# Self-Study: A Minibinder for a Sphingomonadaceae Histidine Kinase

The target is a histidine kinase from Sphingomonadaceae; the sequence may be one domain of it.

Target sequence: MYRLISERMAWWPVLFDGVTEEGEVVTNKIELRFRILGEDDYVAWAQELAAPSVAEDGSEKAVSTDAAVARLMRVVSDWRGVGAENGEPLPFNAANFGALLQAPNVAPAVGRAYLACRRAAPEIREGN

Starting binder: QNLKAFLERLLESAAHGPSPNAFIIFILIDVIMKEIERMERREEEGEDEGDDDEDKFIDKLFRRLLRLAAADEEEDEDREEDQ

Every structure and every binding outcome here is a computer prediction, and none has been measured in a laboratory.

## The middle of helix 2, with helix 3 beside it

Answer with up, down, or flat: how does the variant with Phe26 to Tyr and Ile27 to Val, both on binder helix 2, affect binding?

Prediction: Flat. The starting design remains the working design. Tyr26 keeps the contacts of Phe26 with target Pro108, Gly111, Arg112 and Leu115. Val27 still meets target Tyr42, Trp45, Ala46 and Leu49 but loses Tyr114 and Leu115, probably because it is smaller. Elsewhere, binder Arg38 gains a salt bridge with target Glu39. The pair is tested together, so any opposing effects stay hidden.

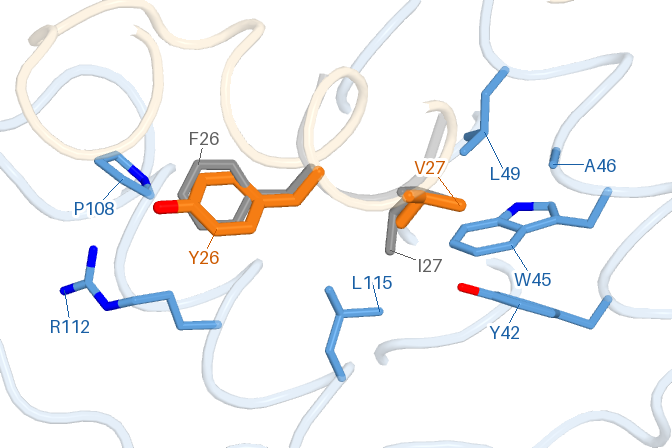
Close-up of Ile27 to Val and Phe26 to Tyr, with old side chains gray, new ones orange, and target residues including Tyr42, Trp45, Leu49 and Pro108 in blue. Throughout, dashed lines are the polar contacts of just the one model drawn; the description keeps to bonds found in a majority of the models.

Rate Val31 to Ala on helix 2 plus Leu68 to His on helix 3: helps, hurts, or neutral?

Prediction: Hurts. Neither replacement is kept. In the working design, Val31 sits against target Tyr42, Val43 and Ala46, while Leu68 only grazes target Ala50. The variant's placement is too uncertain to read new contacts. One plausible reason is lost greasy surface, since alanine is smaller than valine and histidine more polar than leucine, but the two effects cannot be separated.

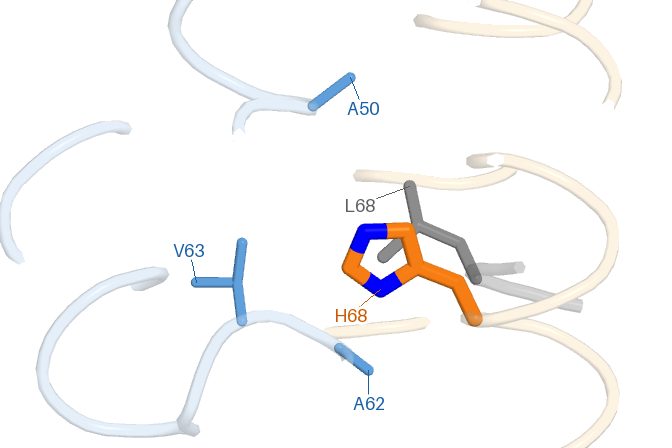
Close-up of Leu68 to His, with target residues Ala50, Ala62 and Val63.

## From the helix ends to the loop

In the computational model, does the variant with Asn2 to Pro on helix 1 and Asp51 to Ala on helix 3 tighten or loosen the complex with the target?

Prediction: It tightens the complex. Both replacements carry forward into a new working design. Neither position has a steady contact with the target before or after the change, so the interface does not explain the gain. An effect on the binder's own fold is possible, but the contacts cannot show it.

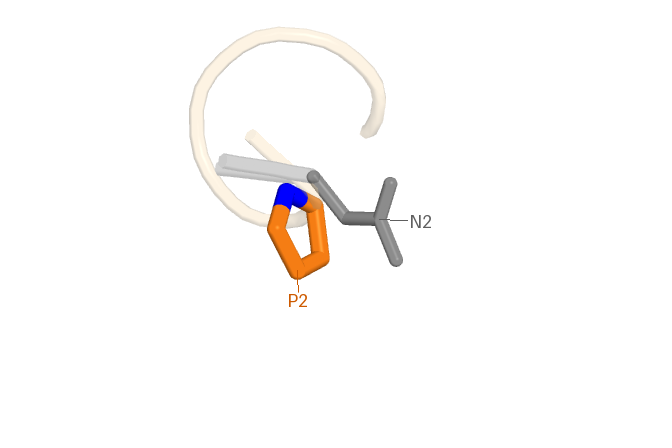
Close-up of Asn2 to Pro, where no target residue is close enough to be drawn.

Might the variant with Ser19 to Trp, in the loop before helix 2, and Val31 to Ile, on helix 2, be expected to bind the target more poorly?

Prediction: Yes, much poorer binding is expected. The working design is unchanged. Ser19 makes only slight contact with target Ala107, and Val31 lies against target Tyr42, Val43 and Ala46. No trustworthy placement emerges for the variant. Both new side chains are larger, so crowding is a reasonable suspicion, though the blame cannot be divided.

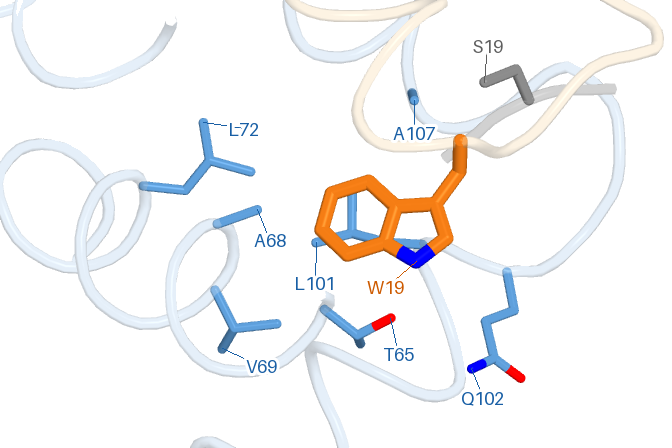
Close-up of Ser19 to Trp, with target residues Thr65, Ala68, Val69, Leu72, Leu101, Gln102 and Ala107.

## The side facing Tyr42 and Gln47

Answer with up, down, or flat: how does the variant with Ile24 to Leu on helix 2 and Arg64 to Tyr on helix 3 affect binding?

Prediction: Down. Both replacements are dropped. Ile24 touches target Leu49 and Leu72. The Arg64 side chain hydrogen-bonds to the backbone of target Gln47 and lies along Ala50, Ala51 and Pro52. The variant has no dependable pose, so the fate of these contacts is unknown. Tyrosine's bulky ring may suit this spot poorly, but leucine at position 24 could equally be responsible.

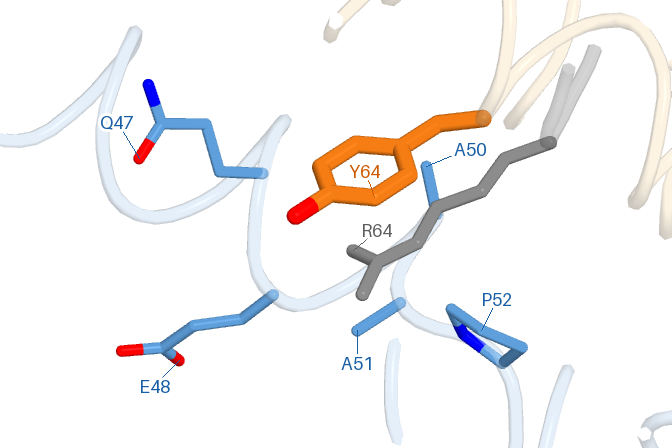
Close-up of Arg64 to Tyr, with target residues Gln47, Glu48, Ala50, Ala51 and Pro52.

Rate Lys34 to Tyr, on helix 2: helps, hurts, or neutral?

Prediction: Hurts. Lysine stays in the working design. Lys34 forms a salt bridge with target Glu39, although it also sits near the like-charged target Arg118. Tyr34 still rests against Glu39 but has no charge to pair with it. Losing that attraction likely outweighs any relief from the nearby arginine. This replacement is tested alone, so the predicted loss belongs to it.

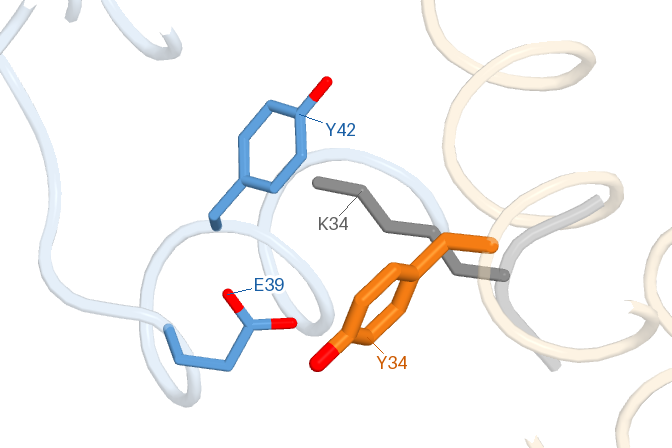
Close-up of Lys34 to Tyr, with target residues Glu39 and Tyr42.

In the computational model, does the variant with Asp30 to Arg on helix 2 and Leu68 to Lys on helix 3 tighten or loosen the complex with the target?

Prediction: It loosens the complex, by a large margin. Neither replacement is adopted. Asp30 hydrogen-bonds to target Tyr42 and also touches Leu115; Leu68 lies on target Ala50. The variant cannot be placed with confidence. Each replacement puts a positive charge where there was an acid or a greasy side chain, which may be the problem, but their shares are unknown.

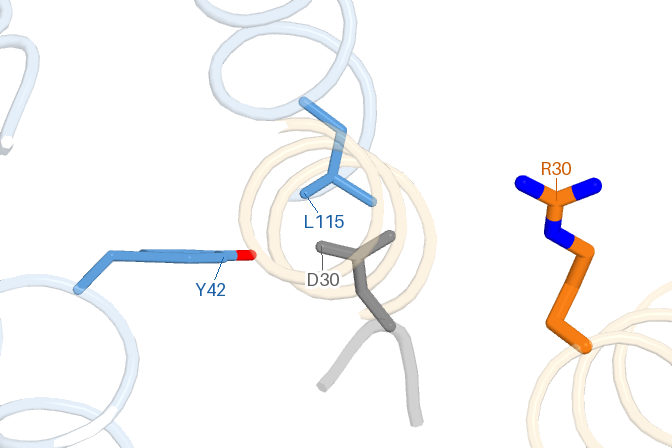
Close-up of Asp30 to Arg, laid onto the earlier design's pose, with target residues Tyr42 and Leu115.

Might the variant with Pro18 to Ser in the loop and Arg64 to Ala on helix 3 be expected to bind the target more poorly?

Prediction: No; it should bind far better. Both replacements enter the working design. Ser18 has only light contact with target residues 101 to 104. Ala64 gives up the hydrogen bond to the backbone of target Gln47 and keeps only Ala50. Meanwhile binder Pro20 gains target Val69, and binder Arg67 gains Pro52 and Lys61. Perhaps the small alanine lets neighbours settle closer, but the serine may contribute too.

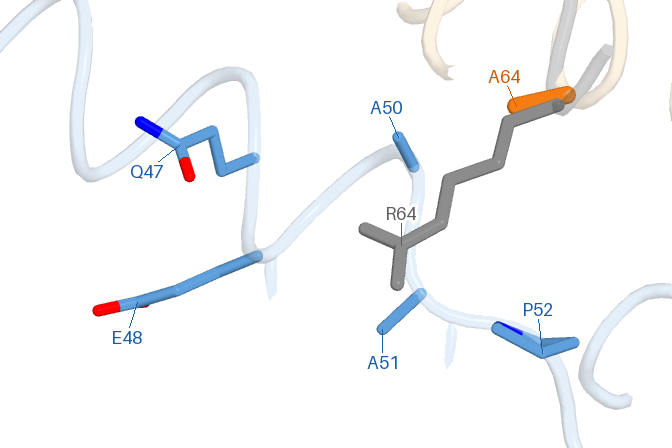
Close-up of Arg64 to Ala, with target residues Gln47, Glu48, Ala50, Ala51 and Pro52.

## Position 26 and the tail of helix 3

Answer with up, down, or flat: how does the Phe26 to Tyr variant, changed on helix 2 alone, affect binding?

Prediction: Up. Tyr26 joins the working design. Phe26 rests on target Pro108, Gly111 and Arg112. Tyr26 keeps all three, adds Leu115, and hydrogen-bonds to Arg112. The likely advantage is an aromatic ring that also carries a polar hydroxyl. The same replacement appeared earlier beside Ile27 to Val, in a different background, without a predicted gain.

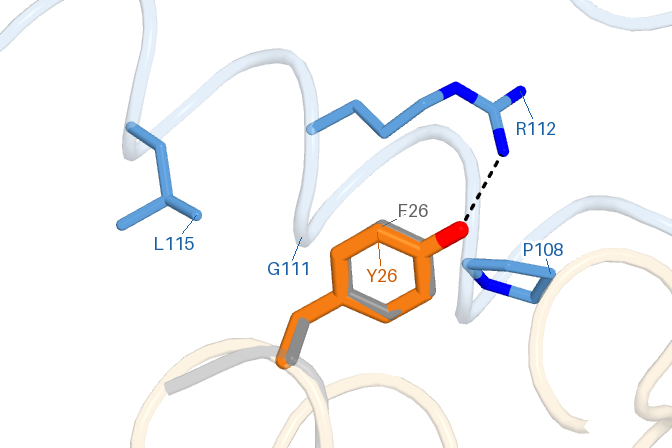
Close-up of Phe26 to Tyr, with target residues Pro108, Gly111, Arg112 and Leu115.

Rate Arg79 to Lys plus Glu81 to Ala, both near the end of helix 3: helps, hurts, or neutral?

Prediction: Neutral. The working design keeps Arg79 and Glu81. Neither position steadily touches the target, before or after. Binder Tyr26 loses its contact with target Leu115 in this model, yet the predicted binding hardly moves. Distance from the target probably explains the small effect.

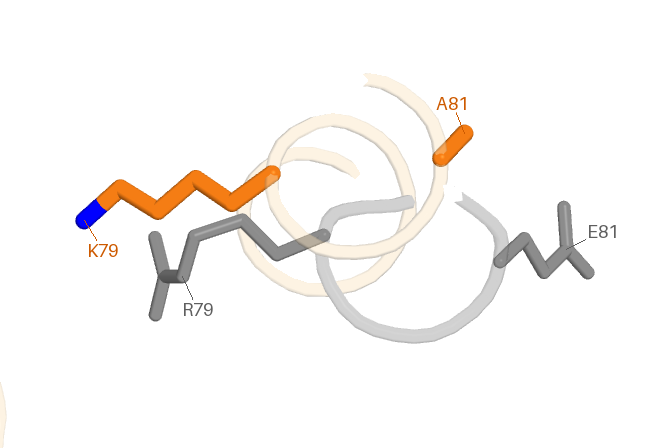
Close-up of Arg79 to Lys and Glu81 to Ala, where no target residue is close enough to be drawn.

In the computational model, does the variant with Leu61 to Met and Arg79 to Lys, both on helix 3, tighten or loosen the complex with the target?

Prediction: Neither; the modelled complex is about as strong as before, and the working design stands. Leu61 lightly touches target Ala46, Gln47 and Ala50, and Met61 meets the same three more fully. Position 79 remains clear of the target. Swapping one greasy side chain for another of similar size plausibly changes little here.

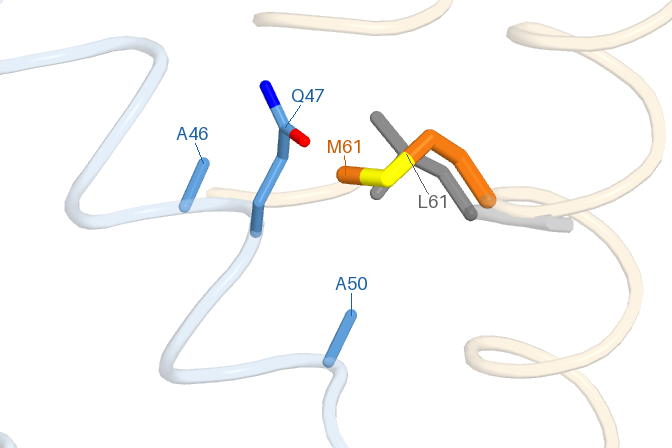
Close-up of Leu61 to Met, with target residues Ala46, Gln47 and Ala50.

Might the Tyr26 to Gln variant, changed on helix 2, be expected to bind the target more poorly?

Prediction: Yes, much poorer binding is expected. Tyrosine stays. Gln26 hydrogen-bonds to the backbone of target Pro108 and Arg112, but of the contacts with Pro108, Gly111, Arg112 and Leu115 only the one with Gly111 remains. Binder Lys34 even gains a salt bridge with target Glu39. The likely cost is the aromatic ring, which new polar bonds do not seem to repay.

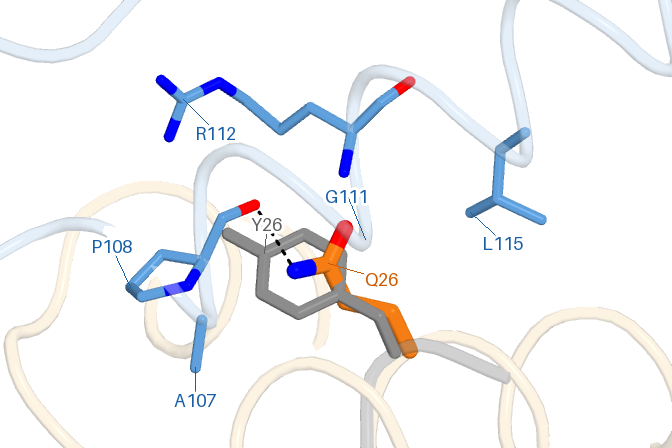
Close-up of Tyr26 to Gln, with target residues Ala107, Pro108, Gly111, Arg112 and Leu115.

## The loop, position 64 and Leu28

Answer with up, down, or flat: how does the variant with Gly17 to Ser in the loop and Ala64 to Arg on helix 3 affect binding?

Prediction: Down. Both replacements are set aside. Ser17 stays at the edge of target Pro108. Arg64 regains its hydrogen bond to the backbone of target Gln47, but binder Arg67 loses its own to the backbone of Ala50, along with contact with Glu60. The longer arginine may disturb its neighbour, though the paired serine leaves doubt.

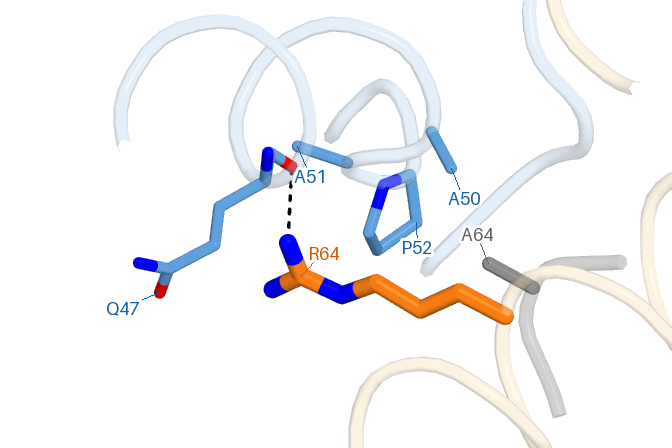
Close-up of Ala64 to Arg, with target residues Gln47, Ala50, Ala51 and Pro52.

Rate His16 to Thr on helix 1 plus Leu28 to Met on helix 2: helps, hurts, or neutral?

Prediction: Hurts. The working design is retained. Position 16 has no steady target contact either way, and Met28 meets the same target residues as Leu28, Ala46 and Ala50. Elsewhere, binder Arg67 loses its hydrogen bond to the backbone of Ala50. Methionine's more flexible chain may fit less well, but the direct contacts do not settle the matter.

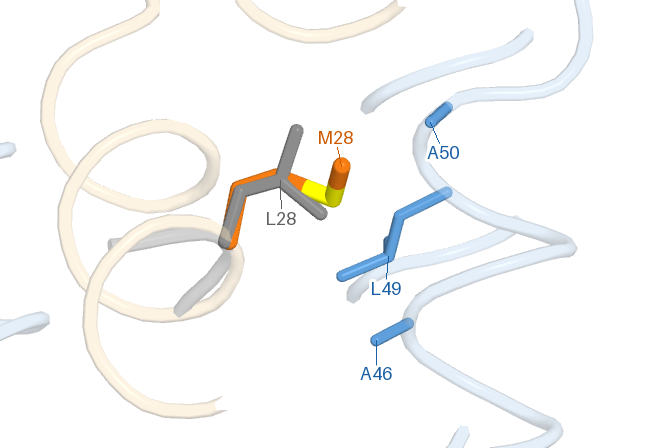
Close-up of Leu28 to Met, with target residues Ala46, Leu49 and Ala50.

In the computational model, does the variant with Ala15 to Ser on helix 1 and Arg79 to Lys on helix 3 tighten or loosen the complex with the target?

Prediction: Neither; the modelled complex is about equally strong, and nothing is carried forward. Ala15 and Ser15 both lightly touch target Pro108 and Arg112, while position 79 stays out of reach. Binder Phe23 loses contact with target Ala107, without a clear predicted penalty. Serine is nearly as small as alanine, which fits the quiet result.

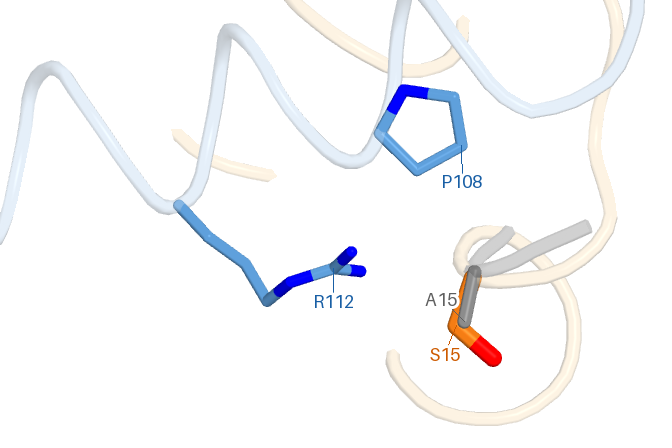
Close-up of Ala15 to Ser, with target residues Pro108 and Arg112.

Might the variant with Leu28 to Phe on helix 2 and Lys60 to Ala on helix 3 be expected to bind the target more poorly?

Prediction: Yes, far poorer binding is expected. Leu28 and Lys60 stay. Phe28 trades target Ala46 for Leu49 while keeping Ala50, and Ala60 loses a faint contact with Gln47. The larger ring may fit badly in a space that holds leucine, but the lysine change came with it.

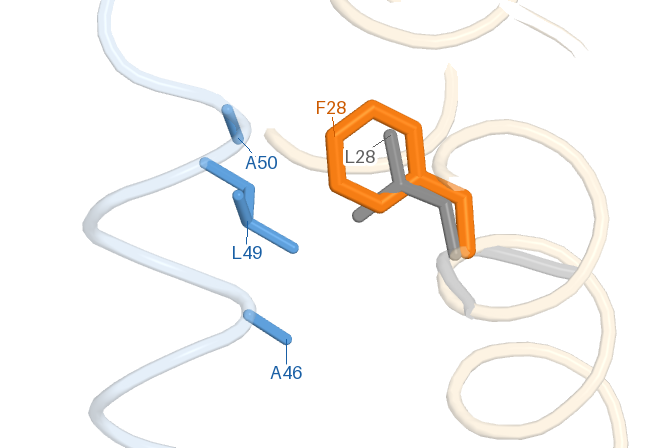
Close-up of Leu28 to Phe, with target residues Ala46, Leu49 and Ala50.

## The stretch facing Leu101 and Ala107

Answer with up, down, or flat: how does the variant with Gly17 to Ser in the loop and Ala22 to Gly on helix 2 affect binding?

Prediction: Flat. The working design does not change. Ser17 forms a backbone-to-backbone hydrogen bond with target Asn105 and rests on Pro108. Gly22 has only faint contact with Ala107 and Pro108, where Ala22 sat firmly. A small gain and a small loss may cancel, though the pair cannot prove it.

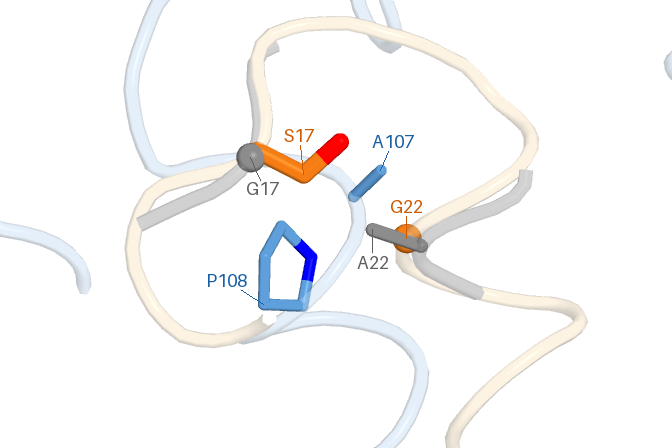
Close-up of Gly17 to Ser and Ala22 to Gly, with target residues Ala107 and Pro108.

Rate Phe23 to Met on helix 2 plus Arg67 to Lys on helix 3: helps, hurts, or neutral?

Prediction: Hurts. Phe23 and Arg67 are retained. Met23 keeps target Leu72, Ala107 and Val110 but loses Val76, Gly111 and Tyr114. Lys67 keeps the salt bridge with Glu60 but loses the hydrogen bond to the backbone of Ala50 and contacts with Pro52 and Lys61. Reduced contact at both sites is a likely reason, with the shares unresolved.

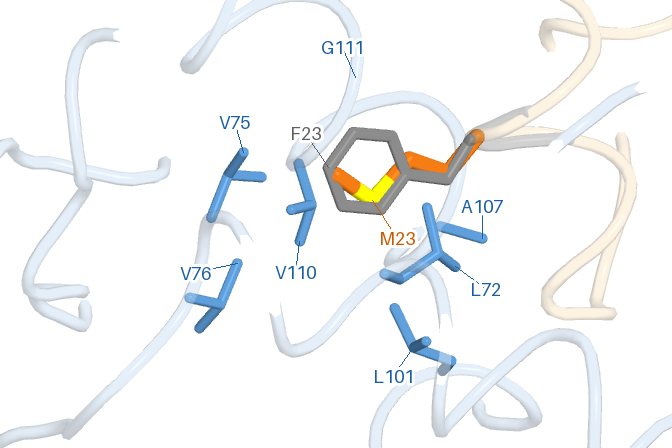
Close-up of Phe23 to Met, with target residues Leu72, Val75, Val76, Leu101, Ala107, Val110 and Gly111.

In the computational model, does the variant with His16 to Tyr on helix 1 and Pro20 to Arg on helix 2 tighten or loosen the complex with the target?

Prediction: It loosens the complex. Both replacements are rejected. Position 16 has no steady target contact. Pro20 lies on target Thr65, Val69 and Leu101, whereas Arg20 only skims Thr65, Leu101 and Ala107. Binder Tyr26 also loses its hydrogen bond to Arg112. A long, charged side chain probably suits this largely greasy patch poorly.

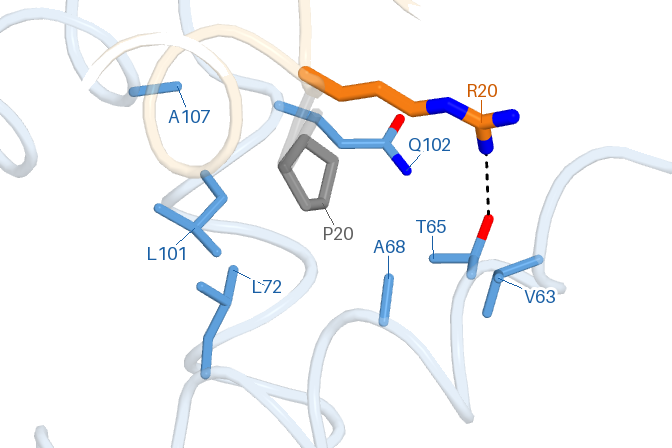
Close-up of Pro20 to Arg, with target residues Val63, Thr65, Ala68, Leu72, Leu101, Gln102 and Ala107.

The best design overall is therefore the one reached with Phe26 to Tyr, which also carries Asn2 to Pro, Asp51 to Ala, Pro18 to Ser and Arg64 to Ala. It is predicted to bind far better than the starting design.

Final binder: QPLKAFLERLLESAAHGSSPNAFIIYILIDVIMKEIERMERREEEGEDEGADDEDKFIDKLFRALLRLAAADEEEDEDREEDQ

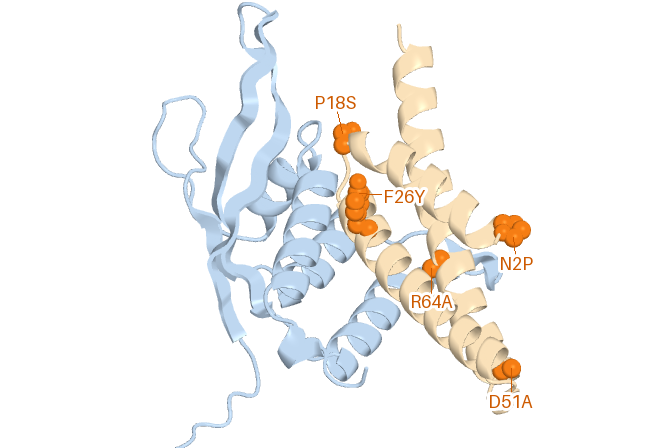
The whole final complex, with the target pale blue, the binder pale orange, and side chains that differ from the start shown as orange spheres.

## What this target wants from a binder

The predictions favor a mostly greasy helix 2 with a few well-placed polar groups. Position 26 gives the clearest lesson: it wants an aromatic ring, and in the later background a tyrosine that also bonds to target Arg112. Glutamine there is predicted to be much worse, despite its hydrogen bonds.

Around it, the model favors keeping Pro20 and Phe23 against the target's greasy surface near Leu72 and Leu101, and Leu28 against Ala46 and Ala50. Val31, facing Tyr42, does poorly in pairs that make it either smaller or larger. These lessons are tentative, because every replacement at these positions came with another.

Charge matters at the edges. Lys34 is favored over tyrosine, a result from a single replacement, though its salt bridge with Glu39 is absent from the final model. Asp30 bonding to Tyr42 and Arg67 pairing with Glu60 also look worth keeping, on less certain evidence.

On helix 3, position 64 appears to want a small side chain: alanine arrives with a large predicted gain, and restoring arginine comes with a loss, both in pairs. The predictions advise against bulk or added charge on the greasy patches, and against trading broad contact for a lone hydrogen bond. Finally, positions far from the target are not always silent: changes at 79 and 81 do little, yet those at 2 and 51 together improve the prediction for reasons the contacts do not reveal.